# Shaping an antibody against a GNAT family protein

The starting design is an antibody Fv that sits across a helical stretch and an adjoining loop of its target, a GNAT family protein from Phenylobacterium sp. All structures and binding effects here are computed, not measured.

Target: MITDPPQVHGFELRALEESDAPGLLDLFSDPEVCAFMDIEPLQTEFEALDIIDWAQAQAAQGVGVRWGVRQAGAPRLIGTVGFNRIERSRGRWGEIAYDLARDQWGRGVMSAILPAILARGFKDWELLRLEAMVTAGNTRSCTLLQRMGFRQEGVLARRGYWKGRAWDQLVFARLAD

Starting design: VH: EVQLEQSGAELMKPGASVKISCKATGYISMLFAIEWIKQRPGHSLEWIGEIRFINQKAYYNEKVKGKVTFTADASSNTAYMQLSSLTSEDSAVYYCARFHQGISYWGQGTTLTVSS VL: DIELTQSPATLSVTPGDSVSLSCRASQSVKNAVHWYQQKSHESPRLLIKYASELSSGIPSRFSGSGSGTDFTLSINSVETEDFGVYFCQQILMRHKTFGGGTKLDIK

Predicted complex (target, then binder):
């Protein structure tokens, strides 16, 4: 199943479900977490339910998946990780995405998790390319991707439009060996 | 920004059905949804439901269940509300709106008149 | 469903007066209340978002306050263009309930 979670020592990954709405609201209510996303900080649980419903619809169509991240044995949702797009028809590539609660930054959490995400894409799904779209100015994400062996392939000038303005999008990619 | 443009006024007979459209232009996010609001003359605004574009999932006020059907066409960024079995109680101005993260966009309203 | 009760139903004032309009929720809606102005034959216009934040382009004579169940819209020195109907709306729940409205009339 596309929703089967990767196994990551020290963390529990589980496909988002409606019971995650309170935790997702807490995660995305922080302006710093949302600073480089096309989502304004959430203020209601039904906004979180809409995100979960979207993620479930993507998984049902086989074109994406989003797992909630918890420390092993802990009930708190501290982030999400997954694939915004999985292409297997006219390409063999995936777009990864991730976010993390602010108090978890600088602790190597995504560095510990992303290798399993890469293995899911390259080994389990036999994708040839993984990519990430990073909003310009998000240096934390750029540094993380470079550490995970991604290379910046270019800048899509003014490719994003949200929060009343245009945003340059950096294209990072890693190819299968 | 989002702009919402609704279809024009409708004059209908009891028992008929009518379909009102709401076309969105401007930035449409993956979480786009349209709210539908009814306002009878001299009355308050009544939320009648919403339609989400990504998965065509509709949520209805229980008071209008069976009366209204919401659909959406993502390729044209247009939402539709169909009202069936019209009665004089359905005579109202119907608004489409977008309520998202402290932003409120409203269509111009569609006046529906049901008269025998 | 969360019910919103607005009072008074009608308020007659002279331009220059200052007024307060009340909105009470049947249960806590935290700060998730918006205020709208609606003039005859027009769509509602957002004045205040999240109980107290002034919407863009709205004159500073409008202000909002409150949290939980009790909310107030205040208009300092009413002007002739302010006459119309004012609605509160809660946006905490998916079923986005509106209040019954307060009509602001010229005396």

Numbering runs sequentially along each chain. Residues marked heavy or light are the antibody's, and all others are the target's.

On the helical stretch, heavy M30 and I54 rest against W54, and heavy L31 against I51. Heavy R52 and light R94 form salt bridges with D50, and heavy K57 with D53. Along the loop, heavy Q101 hydrogen-bonds to E40 and light Y50 to Q43. Each candidate is compared with the reference, the best design so far, which stays in place unless beaten.

## Around F46, I51 and W54

What does light L92W do in CDR-L3?

Result: It is predicted to bind worse. The leucine only grazes T44 and F46, and the tryptophan version has no reliable pose to explain the loss.

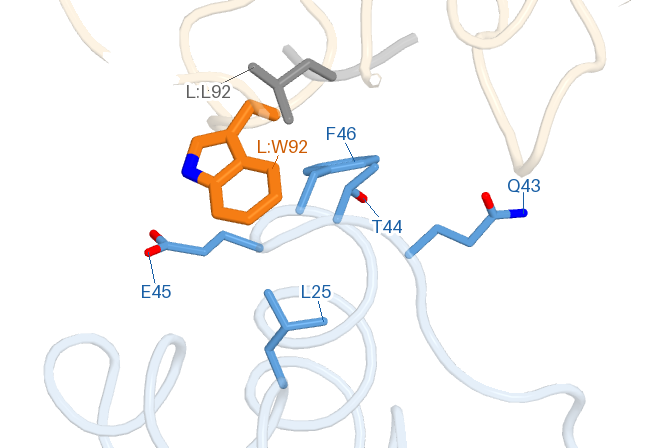
Light L92W near target T44 and F46, with the old side chain gray, the new one orange and target residues blue. Only one of the repeated predictions is pictured each time, with dashes for its possible hydrogen bonds; the text follows the consensus of the predictions, so the two can differ.

How does heavy L31V fare in CDR-H1?

Result: The replacement is computed to be unfavorable. Leucine packs against I51, which the shorter valine may struggle to reach, though its placement is uncertain.

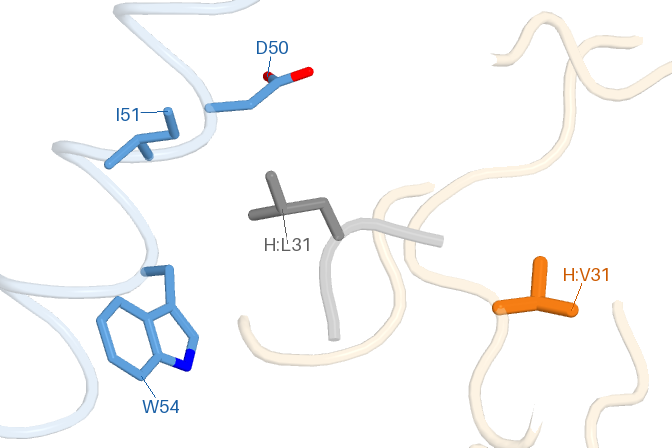
Heavy L31V laid onto the earlier pose, near target D50, I51 and W54.

And heavy L31F?

Result: This is predicted to weaken binding. No dependable pose emerges, but a rigid ring may fit against I51 less easily than leucine in this design.

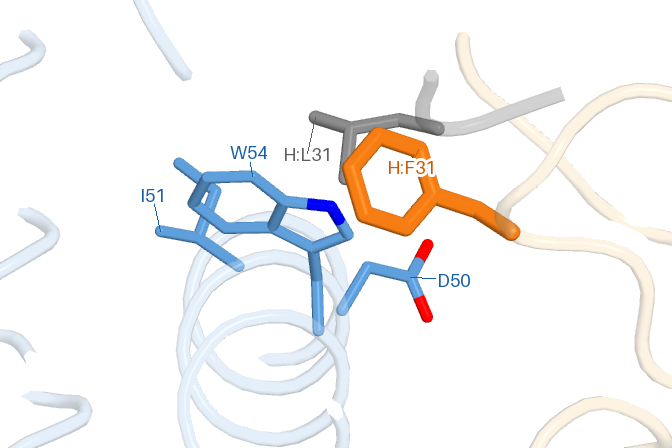
Heavy L31F beside target D50, I51 and W54.

What about heavy M30F with light R94G/K96R?

Result: The combination is predicted to bind far worse. Heavy M30 lies against W54, light K96 brushes F46, and light R94 both covers F46 and pairs with D50. Glycine can do neither job, a plausible cost, but without a clear pose or separate tests the blame stays shared.

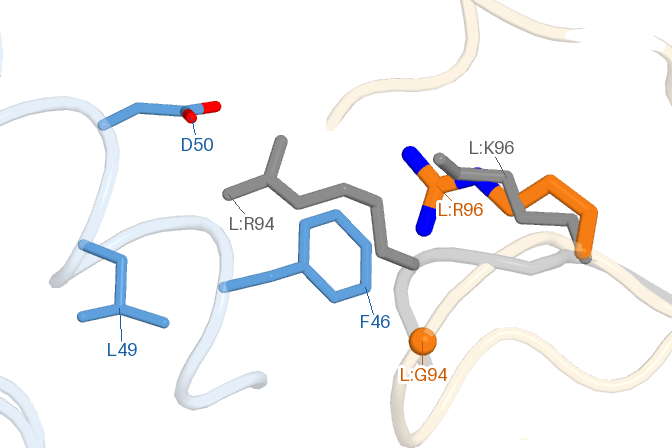
Light R94G/K96R laid onto the earlier pose, near target F46, L49 and D50.

What happens with heavy N55F in CDR-H2?

Result: It is predicted to be harmful. Phenylalanine cannot keep asparagine's hydrogen bond to D53 and may crowd the helix, although its position is unresolved.

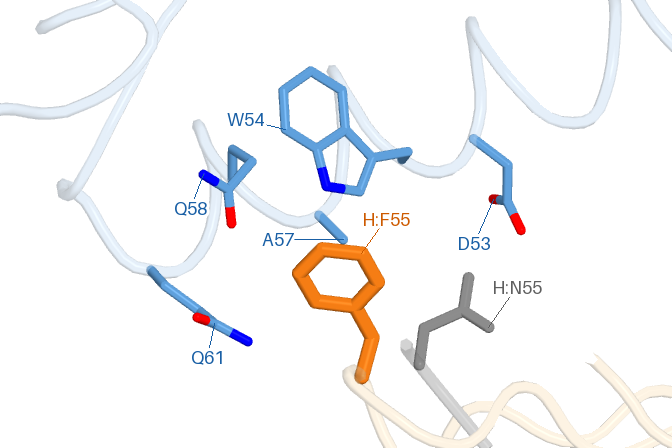
Heavy N55F near target D53, W54 and A57.

## The E40 loop and the acidic helix face

How does heavy Q101W affect CDR-H3?

Result: Binding is predicted to weaken sharply. Glutamine lies along E40 and hydrogen-bonds to its backbone. The candidate has no convincing pose, suggesting that a bulky ring is a poor substitute for that slim, polar contact.

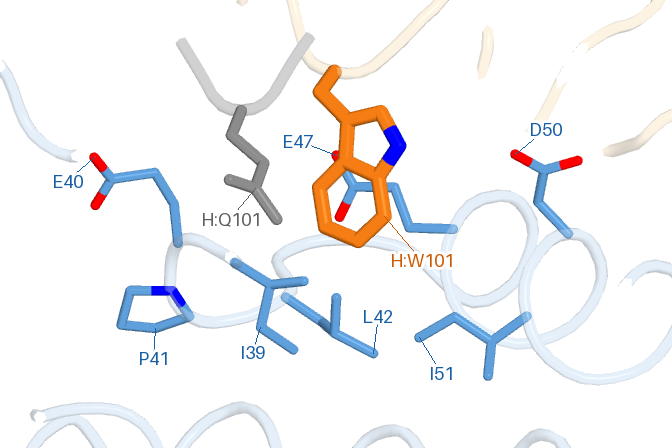
Heavy Q101W near target E40, P41 and E47.

What comes of heavy S29N/N55G?

Result: The pair is predicted to bind better and becomes the reference. Heavy N29 grazes D38, where serine had no steady contact. Heavy G55 gives up the bond to D53 and just brushes Q61.

Elsewhere, heavy Y59 now hydrogen-bonds to D53, heavy L31 reaches W54 and heavy I54 meets Q58, while light R94 trades D50 for D53. Glycine may let the loop settle against the helix, but neither replacement is tested alone.

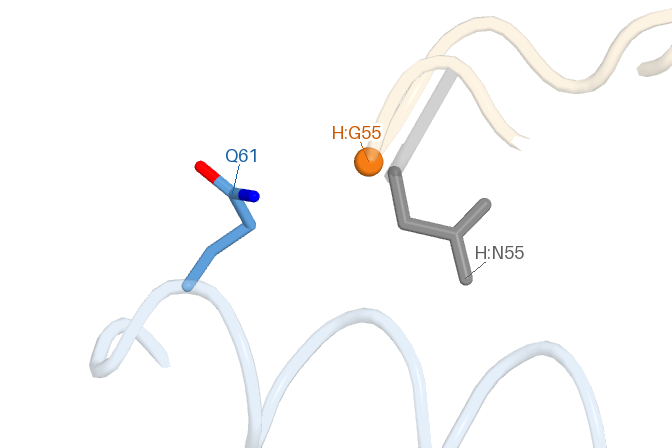
Heavy N55G near target Q61, with the old binder laid onto the new pose.

What does light R94P do?

Result: It is computed to be strongly unfavorable. Arginine packs against F46 and forms a salt bridge with D53. Proline removes the charge and constrains the backbone, and either could explain why no reliable pose is found.

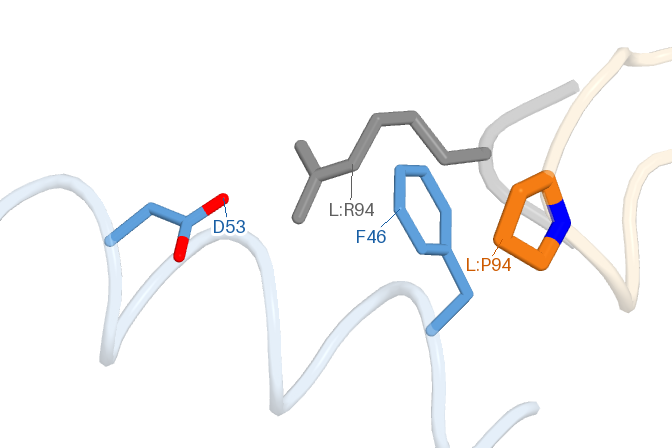
Light R94P laid onto the earlier pose, near target F46 and D53.

How about heavy Y27E/R52Y with light I91D?

Result: This candidate is predicted to bind much worse, with no trustworthy pose. It removes the heavy Y27 ring from Y161 and the heavy R52 charge from D50, and puts an acid where light I91 skims T44 and F46. Added negative charge probably suits this acidic surface poorly, though the individual effects are unknown.

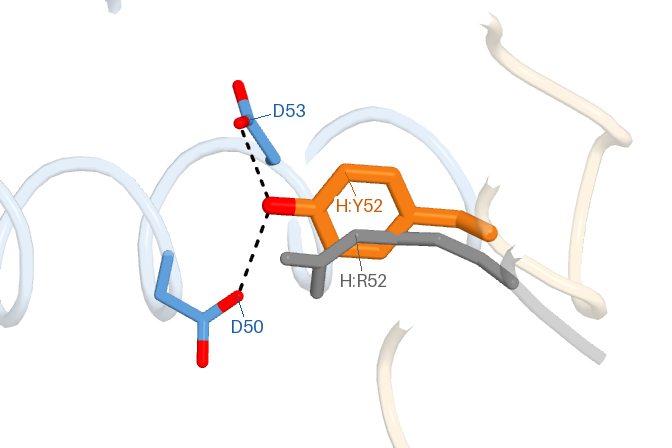
Heavy R52Y beside target D50 and D53.

And heavy R52K by itself?

Result: Lysine is predicted to strengthen binding and is carried forward. It keeps the D50 salt bridge and also packs against that residue. The pose shifts: heavy Y27 meets D38 and W162, and heavy N29 bonds to the D38 backbone. Heavy L31 leaves W54, heavy I54 leaves Q58, and light N31 loses a hydrogen bond to Q43. A slimmer positive group may let the antibody seat differently without losing the charge pair.

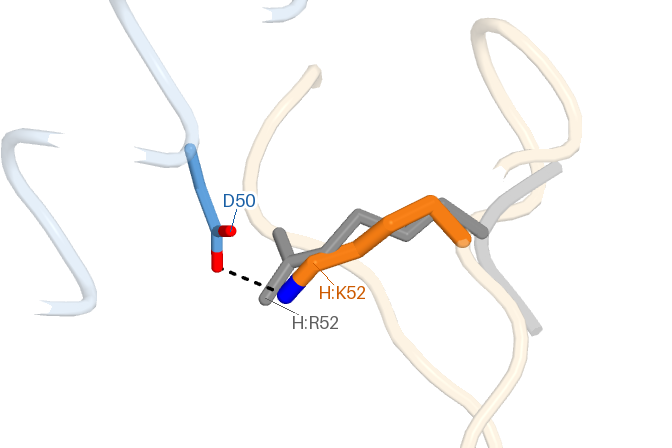
Heavy R52K at target D50, with the old binder laid onto the new pose.

## Beside F46 and D38

What is the effect of light K96Q?

Result: It is predicted to be beneficial and joins the reference. Lysine and glutamine both make only glancing contact with F46, so the contacts do not explain the gain.

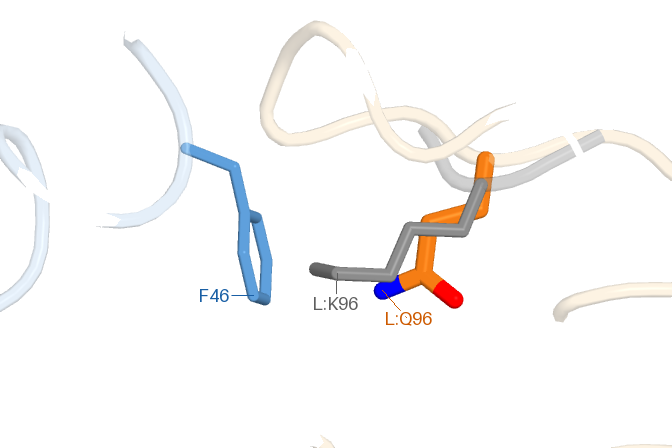
Light K96Q near target F46, with the old binder laid onto the new pose.

How does heavy M30K fare?

Result: The replacement is computed to be favorable and is kept. Lysine packs against W54 as methionine did, and adds a salt bridge with D38. Its hydrocarbon stem and charged tip seem well matched to an aromatic ring with an acid nearby. Heavy F99 also gains contact with F46, and heavy Q101 bonds to the P41 backbone.

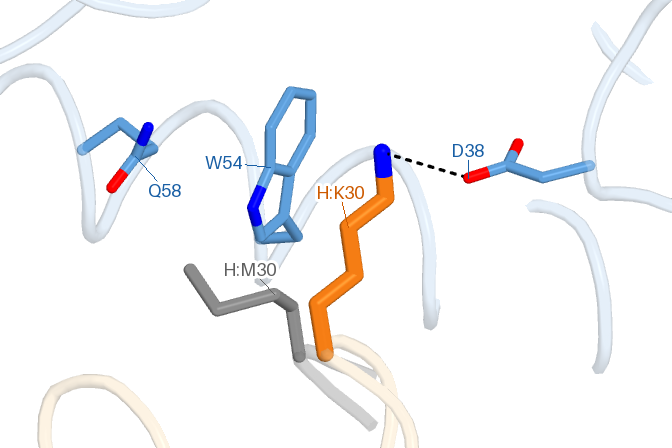
Heavy M30K near target D38, W54 and Q58.

What does light L92W do in this setting?

Result: It is predicted to be neutral, so the reference stands. Leucine's backbone already hydrogen-bonds to that of F46. Tryptophan keeps this bond, adds one to the E45 backbone and packs against L25, T44 and E45, while light N31 regains Q43. Losses may cancel these gains: heavy R98 loses a salt bridge with D50, heavy F99 leaves F46 and light Y50 leaves T44.

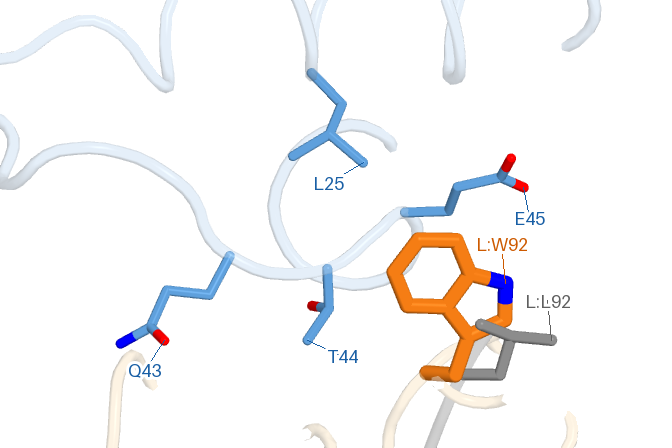
Light L92W among target L25, Q43, T44 and E45.

## From I51 across to T44 and F46

What follows from heavy L31I with light Y50S?

Result: Binding is predicted to be far worse. Isoleucine keeps leucine's contacts with D50 and I51 but misses W54. Serine hydrogen-bonds to Q43, yet lacks tyrosine's packing against Q43 and T44 and its bond to E47. The pose shifts, and heavy K52 loses D53, despite new heavy Y27 contacts with D38 and W162. Either replacement could be responsible.

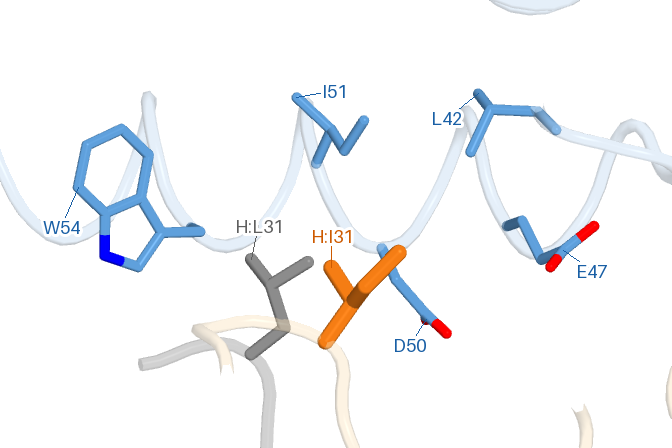
Heavy L31I near target D50, I51 and W54.

What about heavy L31F/I54V with light L92W?

Result: Together they are predicted to bind better, making a new reference. Heavy F31 keeps D50, I51 and W54 and extends to I39. Heavy V54, like isoleucine, only skims W54, A57 and Q61. Light W92 brings the same gains and losses as in its previous test.

Since that test was neutral, the heavy replacements probably matter, but their shares cannot be separated. Heavy L31F was unfavorable in the starting design, so its value appears to depend on its surroundings.

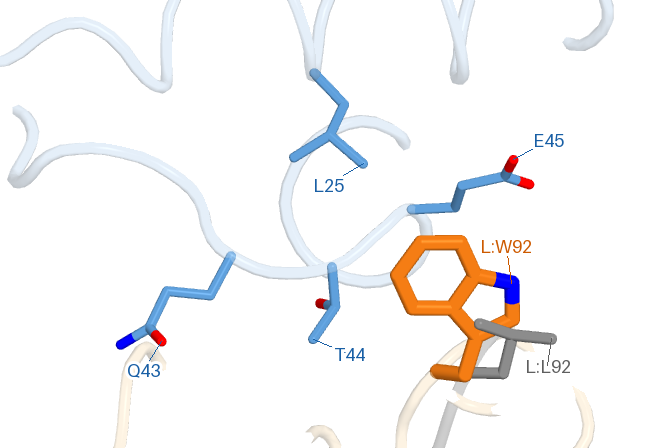
Light L92W beside target L25, T44 and E45.

What happens with the reversal light Q96K?

Result: It is predicted to be strongly deleterious, and glutamine stays. Lysine packs against F46, which glutamine merely brushes, and heavy E50 ends up near the like-charged D50. That repulsion, or a charge pressed against a hydrophobic ring, may account for the loss.

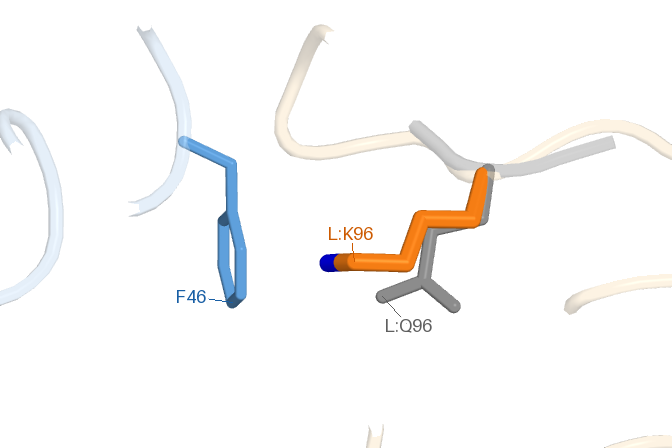
Light Q96K beside target F46.

## What this target wants

The best design carries heavy S29N/M30K/L31F/R52K/I54V/N55G and light L92W/K96Q. It is predicted to bind far better than the start, with a confidently modelled interface.

Final design: VH: EVQLEQSGAELMKPGASVKISCKATGYINKFFAIEWIKQRPGHSLEWIGEIKFVGQKAYYNEKVKGKVTFTADASSNTAYMQLSSLTSEDSAVYYCARFHQGISYWGQGTTLTVSS VL: DIELTQSPATLSVTPGDSVSLSCRASQSVKNAVHWYQQKSHESPRLLIKYASELSSGIPSRFSGSGSGTDFTLSINSVETEDFGVYFCQQIWMRHQTFGGGTKLDIK

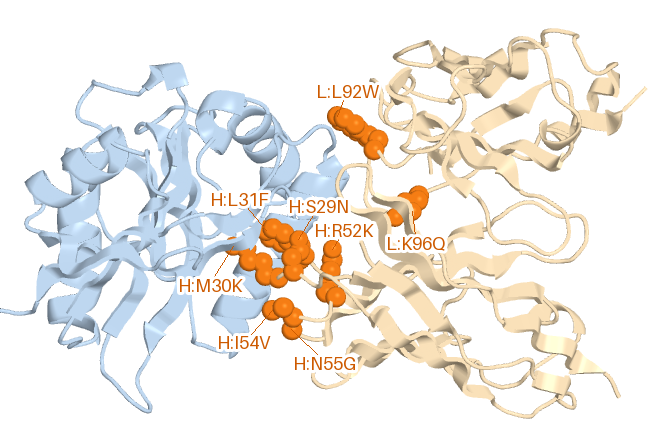
The final complex, with the target pale blue, the binder pale orange and side chains that differ from the start as orange spheres.

The predictions favor long, positive side chains facing the target's acids: heavy K30 at D38, heavy K52 at D50 and D53, and light R94 at E18 and D53. Positive charge is not welcome everywhere, since glutamine is preferred to lysine at light 96, beside F46.

Hydrophobic packing comes from heavy F31 against I39, I51 and W54, light I91 against F46, light W92 against L25, and heavy Y27 against Y161. Polar groups complete the interface, with heavy Q101 bonding to the E40 and P41 backbone, heavy Y59 to D53, light N31 to Q43 and light Y50 to E47.

The predictions argue against bulky rings at heavy 55 and 101, valine at heavy 31 and proline at light 94. Combinations that add acids or strip away light Y50 or R94 also fare badly. The rings at heavy 31 and light 92 are favored only in combination, after the rest of the interface has changed.